The target is a DUF4398 domain-containing protein from a Bdellovibrionales bacterium.

Target sequence: MVALGLWGCASSPPVAEYAIARTALESAREKEAARYASGYWHRAEEYYRKGEKAFQDSDFNGARGYFERARIFAEKAENSTRLKLFQTGEGIP

Starting minibinder sequence: DDDDDDDEEEEKEEIIKKMIEENPKLYKKKRKIAKRVVKEVVKEIYEEGGLSEEEKKELEEALLALELVYVERRAERSLKEIVEQLLQ

Backbone model:
Amino acid sequence: MVALGLWGCASSPPVAEYAIARTALESAREKEAARYASGYWHRAEEYYRKGEKAFQDSDFNGARGYFERARIFAEKAENSTRLKLFQTGEGIP
Amino acid sequence: DDDDDDDEEEEKEEIIKKMIEENPKLYKKKRKIAKRVVKEVVKEIYEEGGLSEEEKKELEEALLALELVYVERRAERSLKEIVEQLLQ
Repeated sequence: MVALGLWGCASSPPVAEYAIARTALESAREKEAARYASGYWHRAEEYYRKGEKAFQDSDFNGARGYFERARIFAEKAENSTRLKLFQTGEGIP
Repeated sequence: DDDDDDDEEEEKEEIIKKMIEENPKLYKKKRKIAKRVVKEVVKEIYEEGGLSEEEKKELEEALLALELVYVERRAERSLKEIVEQLLQ
């Protein structure tokens, strides 16, 4: 009886979302997105830190949402950076 | 003559060509990042235990398999999004 209620009441840790978000942030950072897309980068970093805090507090639904948002903004930061670098003729560092 | 239009289109084509050439290198770099990140995340989450070393390795392999599928799709999707933005 209790076992049937647990799958619906407790969320699983968002381990995949955590890893995907960190990979996205690190990829954007290697392109120097903090320099070329600082607005998107700052949003990504802020959401990632909120995800880590929520994860630490066992708020796994909240952490999942924060990590998904961090990923989205990191991807936007990287896209914006790539376009700027090629439009200025700098290309891949 | 009509070189002005050709020059502008050639510039856009050259940017697109360079981005296509970059994409395989970018994907390879993201794969390296993903391998490192998966180990870091599993270690951080299970630092206090709860999984054996064999279980951690199995989780790392499963997470990496999932992330590599995502990274590959993302790299191609990202290129398409940027190209569409450039051509608009």

All structures and binding outcomes here come from computed predictions, not measurements.

## Variant 1: L63Q+I82V

Both substitutions lay in the binder's second helix, where L63 rested against target V15 and A16, and I82 against target N79, R82 and L83. Compared with the starting design, the pair produced far looser predicted binding. The binder could not be placed reliably on the target. Weakening two nonpolar contacts at once may have been too much, and the starting design remained the current lead.

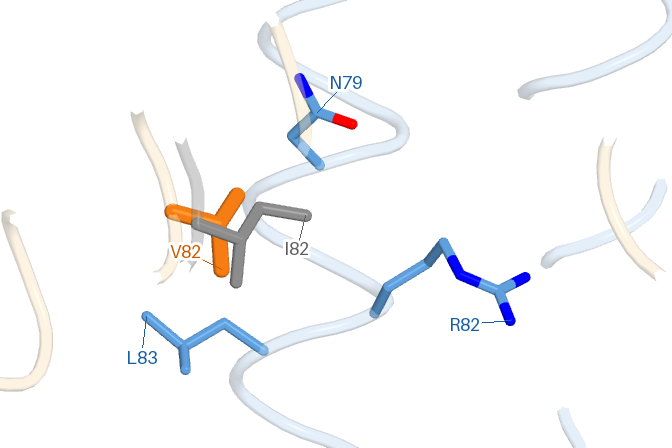
I82V beside target N79, R82 and L83, with the old side chain gray, the new one orange and target residues blue. Here and below, any dashes link polar atoms that lie close in one sampled model; the description keeps to bonds found in a majority of the models.

## Variant 2: K29R+I82V

K29, in the binder's first helix, formed a salt bridge with target E30, and I82 lay against target N79, R82 and L83. The modelled complex bearing both substitutions was looser than the current lead's. R29 bonded to target S27, E30 and E78 but approached the positive K31, while V82 touched only target N79 and S80. Charge repulsion or the smaller valine could have been responsible.

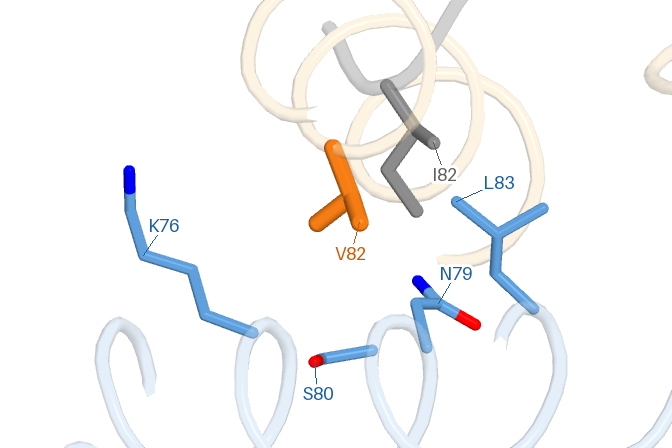
I82V near target K76, N79, S80 and L83, with the old binder laid onto the new pose.

## Variant 3: I33N+E67Y

Binder I33 sat among target T23, E26, S27 and E30, while binder E67 lay over target A19 and I20 and hydrogen-bonded to T23. Relative to the current lead, the pair was predicted to strongly disfavor complex formation. N33 made no lasting contact, Y67 kept only target T23, and binder V37 lost target A19 and R22. A polar residue at 33, a bulky ring at 67, or both probably spoiled the close fit.

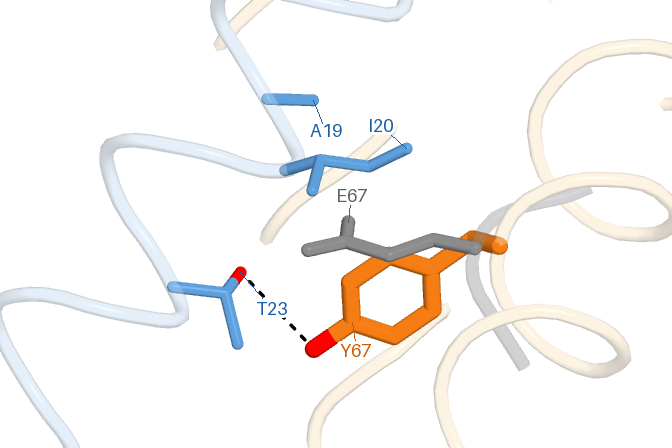
E67Y beside target A19, I20 and T23.

## Variant 4: K30M

K30, in the first helix, touched target S27 and formed a salt bridge with target E78. With methionine there, predicted binding improved. M30 kept the S27 contact without the salt bridge, and neighboring binder K29 gained hydrogen bonds to S27. Methionine probably fitted this spot without the cost of stripping water from a charged group. K30M was carried forward in the current lead.

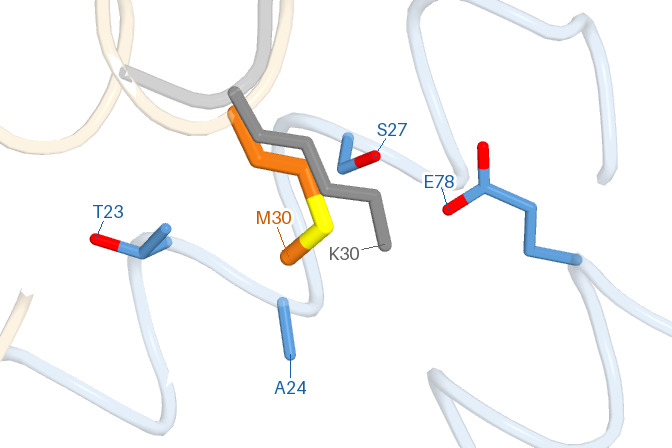
K30M among target T23, A24, S27 and E78.

## Variant 5: I45V

I45, late in the first helix, met a hydrophobic patch of target V15, Y18 and F55. With valine, the computed strength of the association stayed about the same. V45 reached only F55, so full coverage of the patch seemed unnecessary. The current lead kept isoleucine.

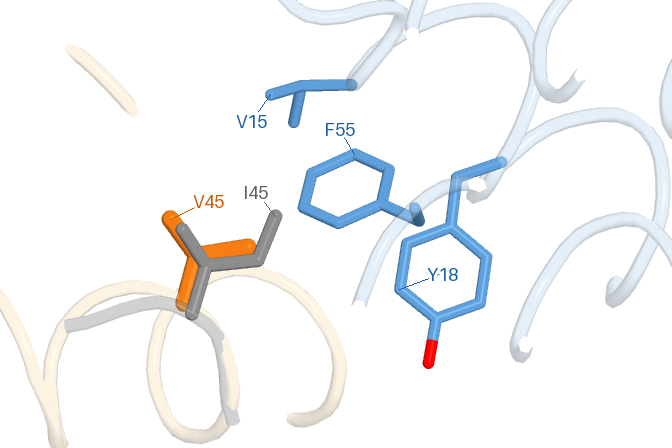
I45V facing target V15, Y18 and F55.

## Variant 6: I33H+I82D

These substitutions replaced the binder isoleucines lying against target T23, E26, S27 and E30, and against target N79, R82 and L83. Together they were predicted to be very detrimental to binding. H33 retained only target E26, with a hydrogen bond, and D82 made only a salt bridge with target R82. The new polar bonds apparently could not replace broad packing, though neither substitution was tested alone.

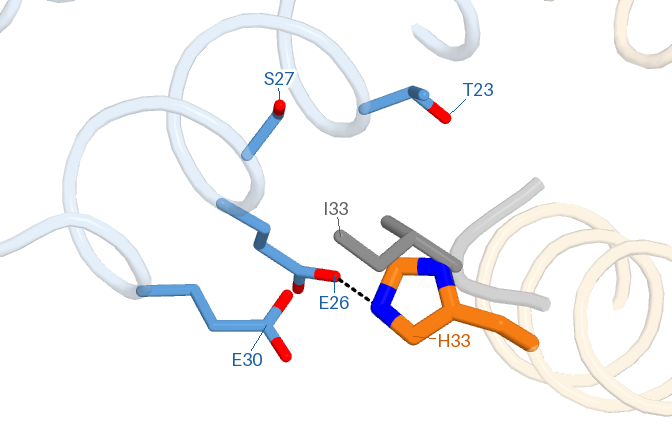
I33H beside target T23, E26, S27 and E30.

## Variant 7: K18R+I82L

Binder K18 leaned on target F86, and binder I82 on target N79, R82 and L83. Compared with the current lead, the pair produced tighter predicted binding. R18 extended to target loop residues E90 and I92, hydrogen-bonding to the E90 backbone. L82 exchanged target L83 for F86, and binder L86 gained target Q87. Fuller packing around the F86 ring was a plausible reason, although this variant could not divide the credit. Both substitutions joined K30M in the current lead.

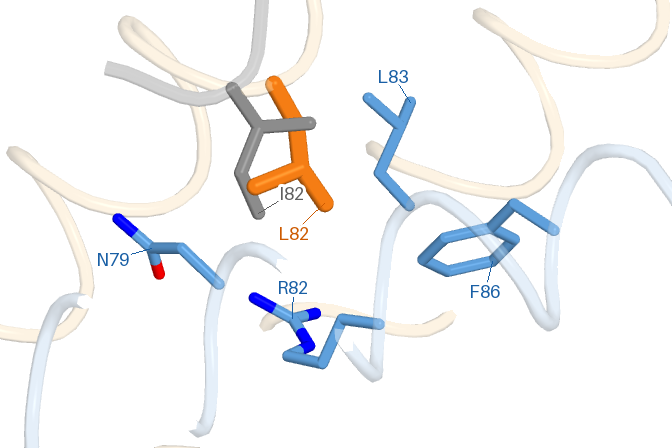
I82L among target N79, R82, L83 and F86.

## Variant 8: L63D+L66A

In the second helix, L63 covered target V15 and A16, and L66 just grazed A16. The complex with both substitutions was predicted to be far looser than the current lead's. No dependable binding arrangement emerged. As in variant 1, a polar residue faced a nonpolar patch, suggesting that position 63 needed a hydrophobic side chain, although a second substitution was present each time.

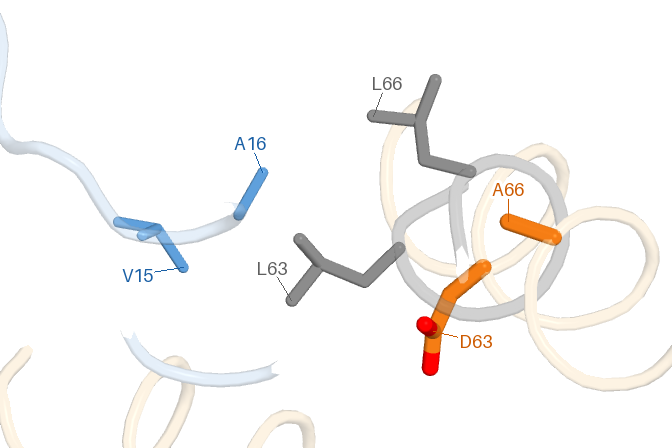
L63D+L66A beside target V15 and A16, with the variant laid onto the earlier design's pose.

## Variant 9: E22M+K29R

Binder E22 touched target F86, while binder K29 by now hydrogen-bonded to target S27 and paired with E78. In the model, the two substitutions disfavored complex formation relative to the current lead. M22 still touched F86, but binder L82 lost it. R29 added a salt bridge with target E30 and again approached K31. That recurring repulsion made arginine a suspect, without clearing the methionine.

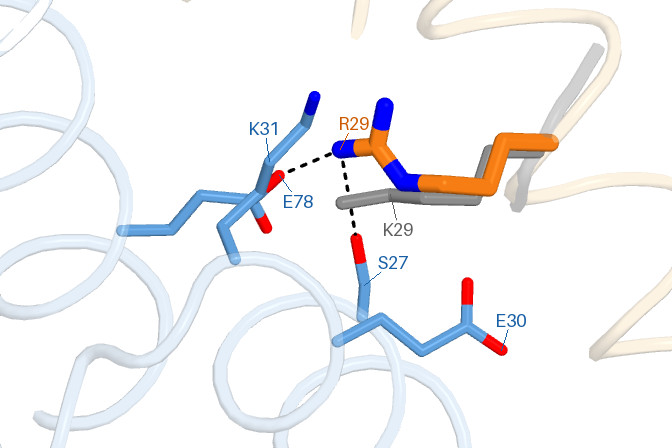
K29R among target S27, E30, K31 and E78.

## Variant 10: K29Q

This substitution replaced the same binder lysine, bonded to target S27 and E78, on its own. Predicted binding was essentially unaffected. Q29 gave up those bonds and only brushed target K31 and P93, while binder R74 picked up E78. The lysine's bonds seemed dispensable, perhaps because water competes well for such groups. The current lead kept K29.

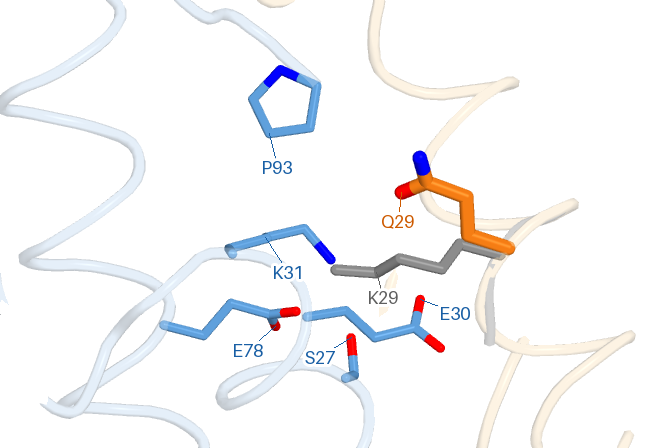
K29Q near target S27, E30, K31, E78 and P93.

## Variant 11: R18K+R77N

Binder R18 touched target F86, E90 and I92, and binder R77 lay between an attraction to target E75 and a repulsion from R71. With both replaced, the association was expected to remain about as strong. K18 touched only F86, and N77 had no persistent partner. The opposing interactions at 77 may have cancelled, and the reversal at 18 hinted that leucine had supplied the gain in variant 7.

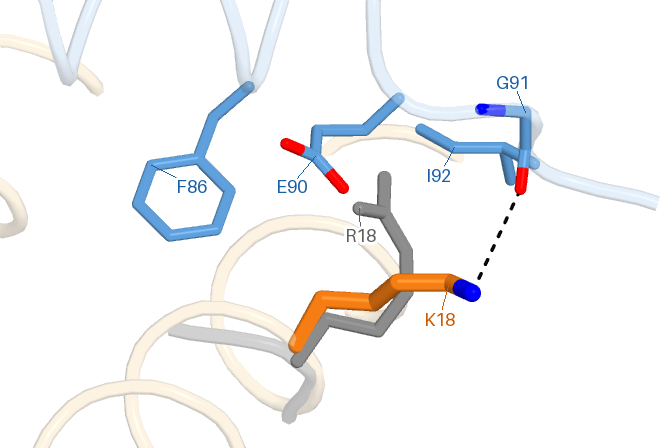
R18K beside target F86, E90, G91 and I92.

## Variant 12: E40L+R74L

Binder E40 formed a salt bridge with target R22, close to the negative E26. Binder R74 lay along target E75, hydrogen-bonding to its backbone and to N79. The two leucines were predicted to be severely detrimental to binding. The model found no convincing placement for the binder. Leucine cannot make these polar bonds and probably suited one or both charged surroundings poorly.

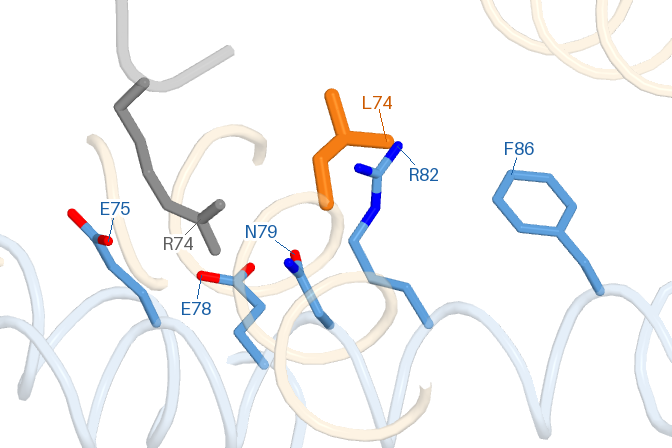
R74L near target E75, E78, N79, R82 and F86, with the variant laid onto the earlier design's pose.

## Variant 13: E67M

Binder E67 lay across target A19 and I20 and hydrogen-bonded to T23. Methionine gave predicted binding roughly equivalent to the current lead's and was not carried forward. M67 touched all three residues without the hydrogen bond. A flexible, unbranched side chain seemed sufficient here, whereas the tyrosine in variant 3 had lost A19 and I20.

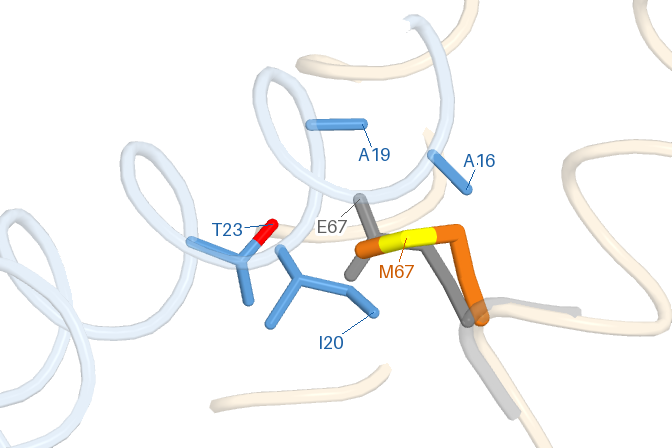
E67M over target A16, A19, I20 and T23.

## Variant 14: E40R

This substitution reversed the charge of binder E40, which paired with target R22 and sat near E26. The modelled complex was about as tight as the current lead's. R40 lay against R22 despite their like charges. The salt bridge therefore seemed worth little, perhaps offset by repulsion from E26. That shifted suspicion in variant 12 toward R74L, though leucine at 40 was never tested alone.

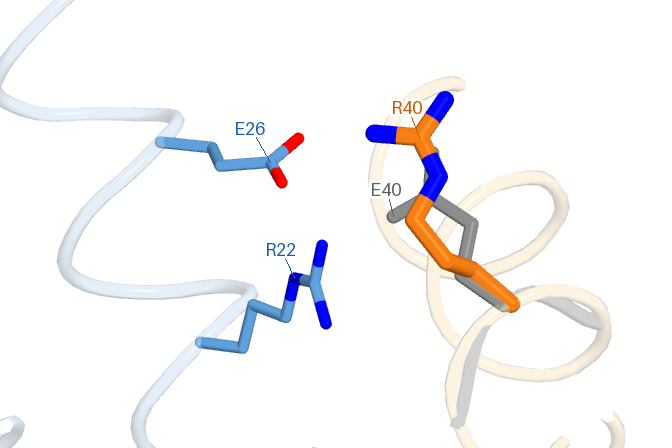
E40R beside target R22 and E26.

## Variant 15: R18A

Alanine removed most of the binder side chain that reached target F86, E90 and I92. Relative to the current lead, it left predicted complex formation about the same. A18 still touched F86 but lost the loop. Those loop contacts apparently added little, which further supported I82L as the useful half of variant 7.

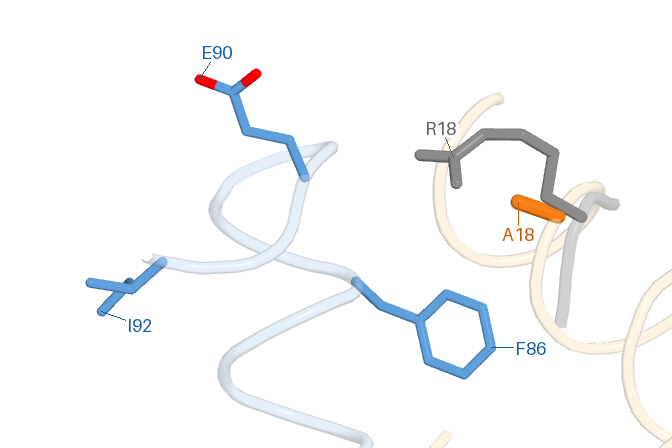
R18A near target F86, E90 and I92.

## Variant 16: E22H

Binder E22 rested against target F86 in the current lead. With histidine there, computed binding was largely unaffected. H22 kept the same contact, suggesting that the position needed no negative charge and gained nothing from this ring. The current lead kept glutamate.

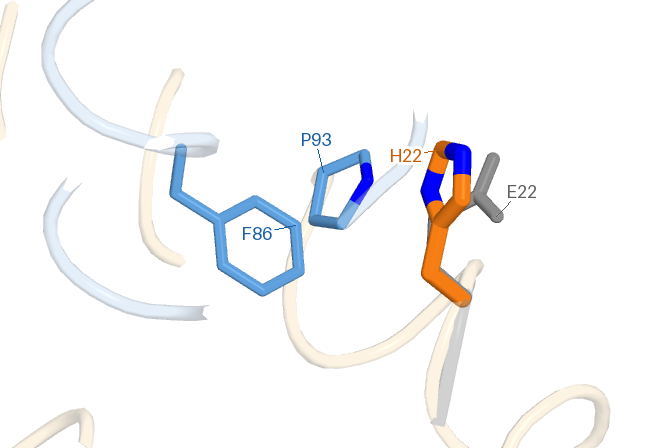
E22H near target F86 and P93.

## Variant 17: N23F

Binder N23 hydrogen-bonded to target R82. With phenylalanine in its place, the association was predicted to weaken. F23 found no stable partner, binder S78 also lost its bond to R82, and binder K29 came near that positive charge. Variant 10 had lost the N23 bond without a predicted penalty, so wider disturbance around R82 by the bulky ring seemed the likelier cause.

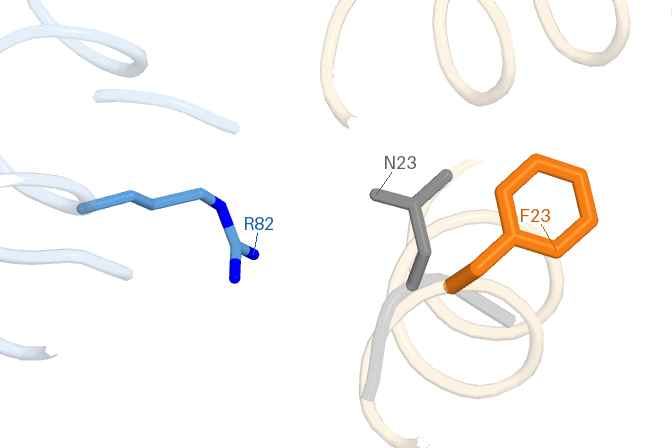
N23F near target R82.

## Variant 18: L26F

Binder L26, about a helical turn further along, lay against target R82. Phenylalanine here was predicted to be roughly neutral for binding. F26 kept R82 and added target E78, so there appeared to be room for a ring but little reward. The current lead kept leucine.

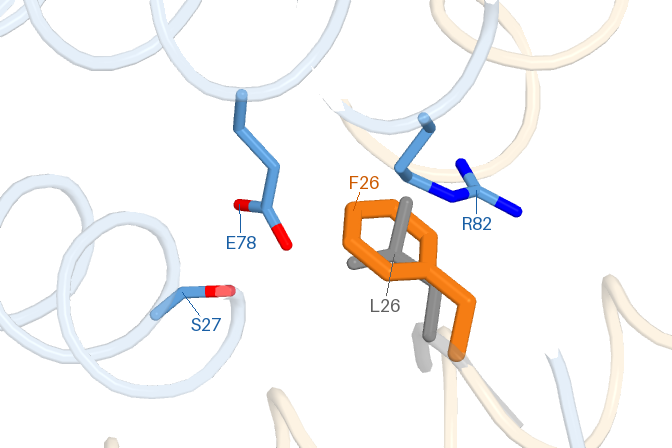
L26F among target S27, E78 and R82.

## The resulting design

The best design overall was variant 7, carrying K18R+K30M+I82L, and its predicted binding was far better than the starting design's.

Final sequence: DDDDDDDEEEEKEEIIKRMIEENPKLYKKMRKIAKRVVKEVVKEIYEEGGLSEEEKKELEEALLALELVYVERRAERSLKELVEQLLQ

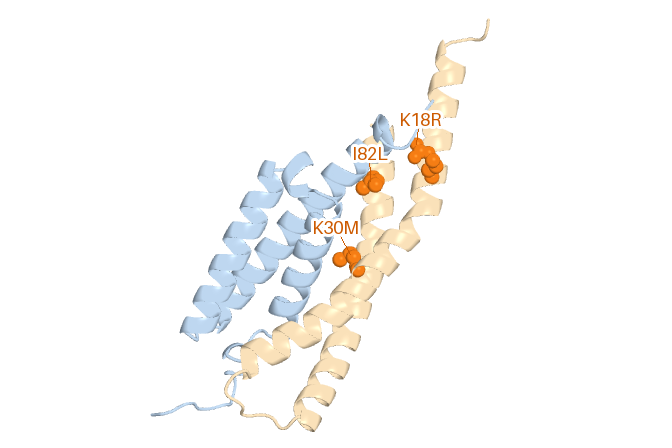
The whole final complex, with the target pale blue, the binder pale orange and the side chains that differ from the start as orange spheres.

## What the predictions favored

The predictions favored well-fitted nonpolar side chains over extra salt bridges. The clearest evidence was for methionine at binder position 30, against target S27, followed by leucine at 82, against target N79, R82 and F86. Paired substitutions also supported keeping binder I33 amid target T23, E26, S27 and E30, and binder L63 on target V15 and A16.

Around the target's polar groups, the predictions favored a small polar residue at binder 23, beside target R82, and, less certainly, arginine at binder 74, beside target E75 and N79. Binder positions 18, 22, 26, 29, 40, 45, 67 and 77 each tolerated at least one replacement, without a predicted gain.

The clearest thing to avoid was phenylalanine at binder 23. Polar residues at 33, 63 or 82, valine at 82, tyrosine at 67, leucine at 74 and arginine at 29 also warranted caution, though each appeared only alongside another substitution in variants predicted to bind more weakly.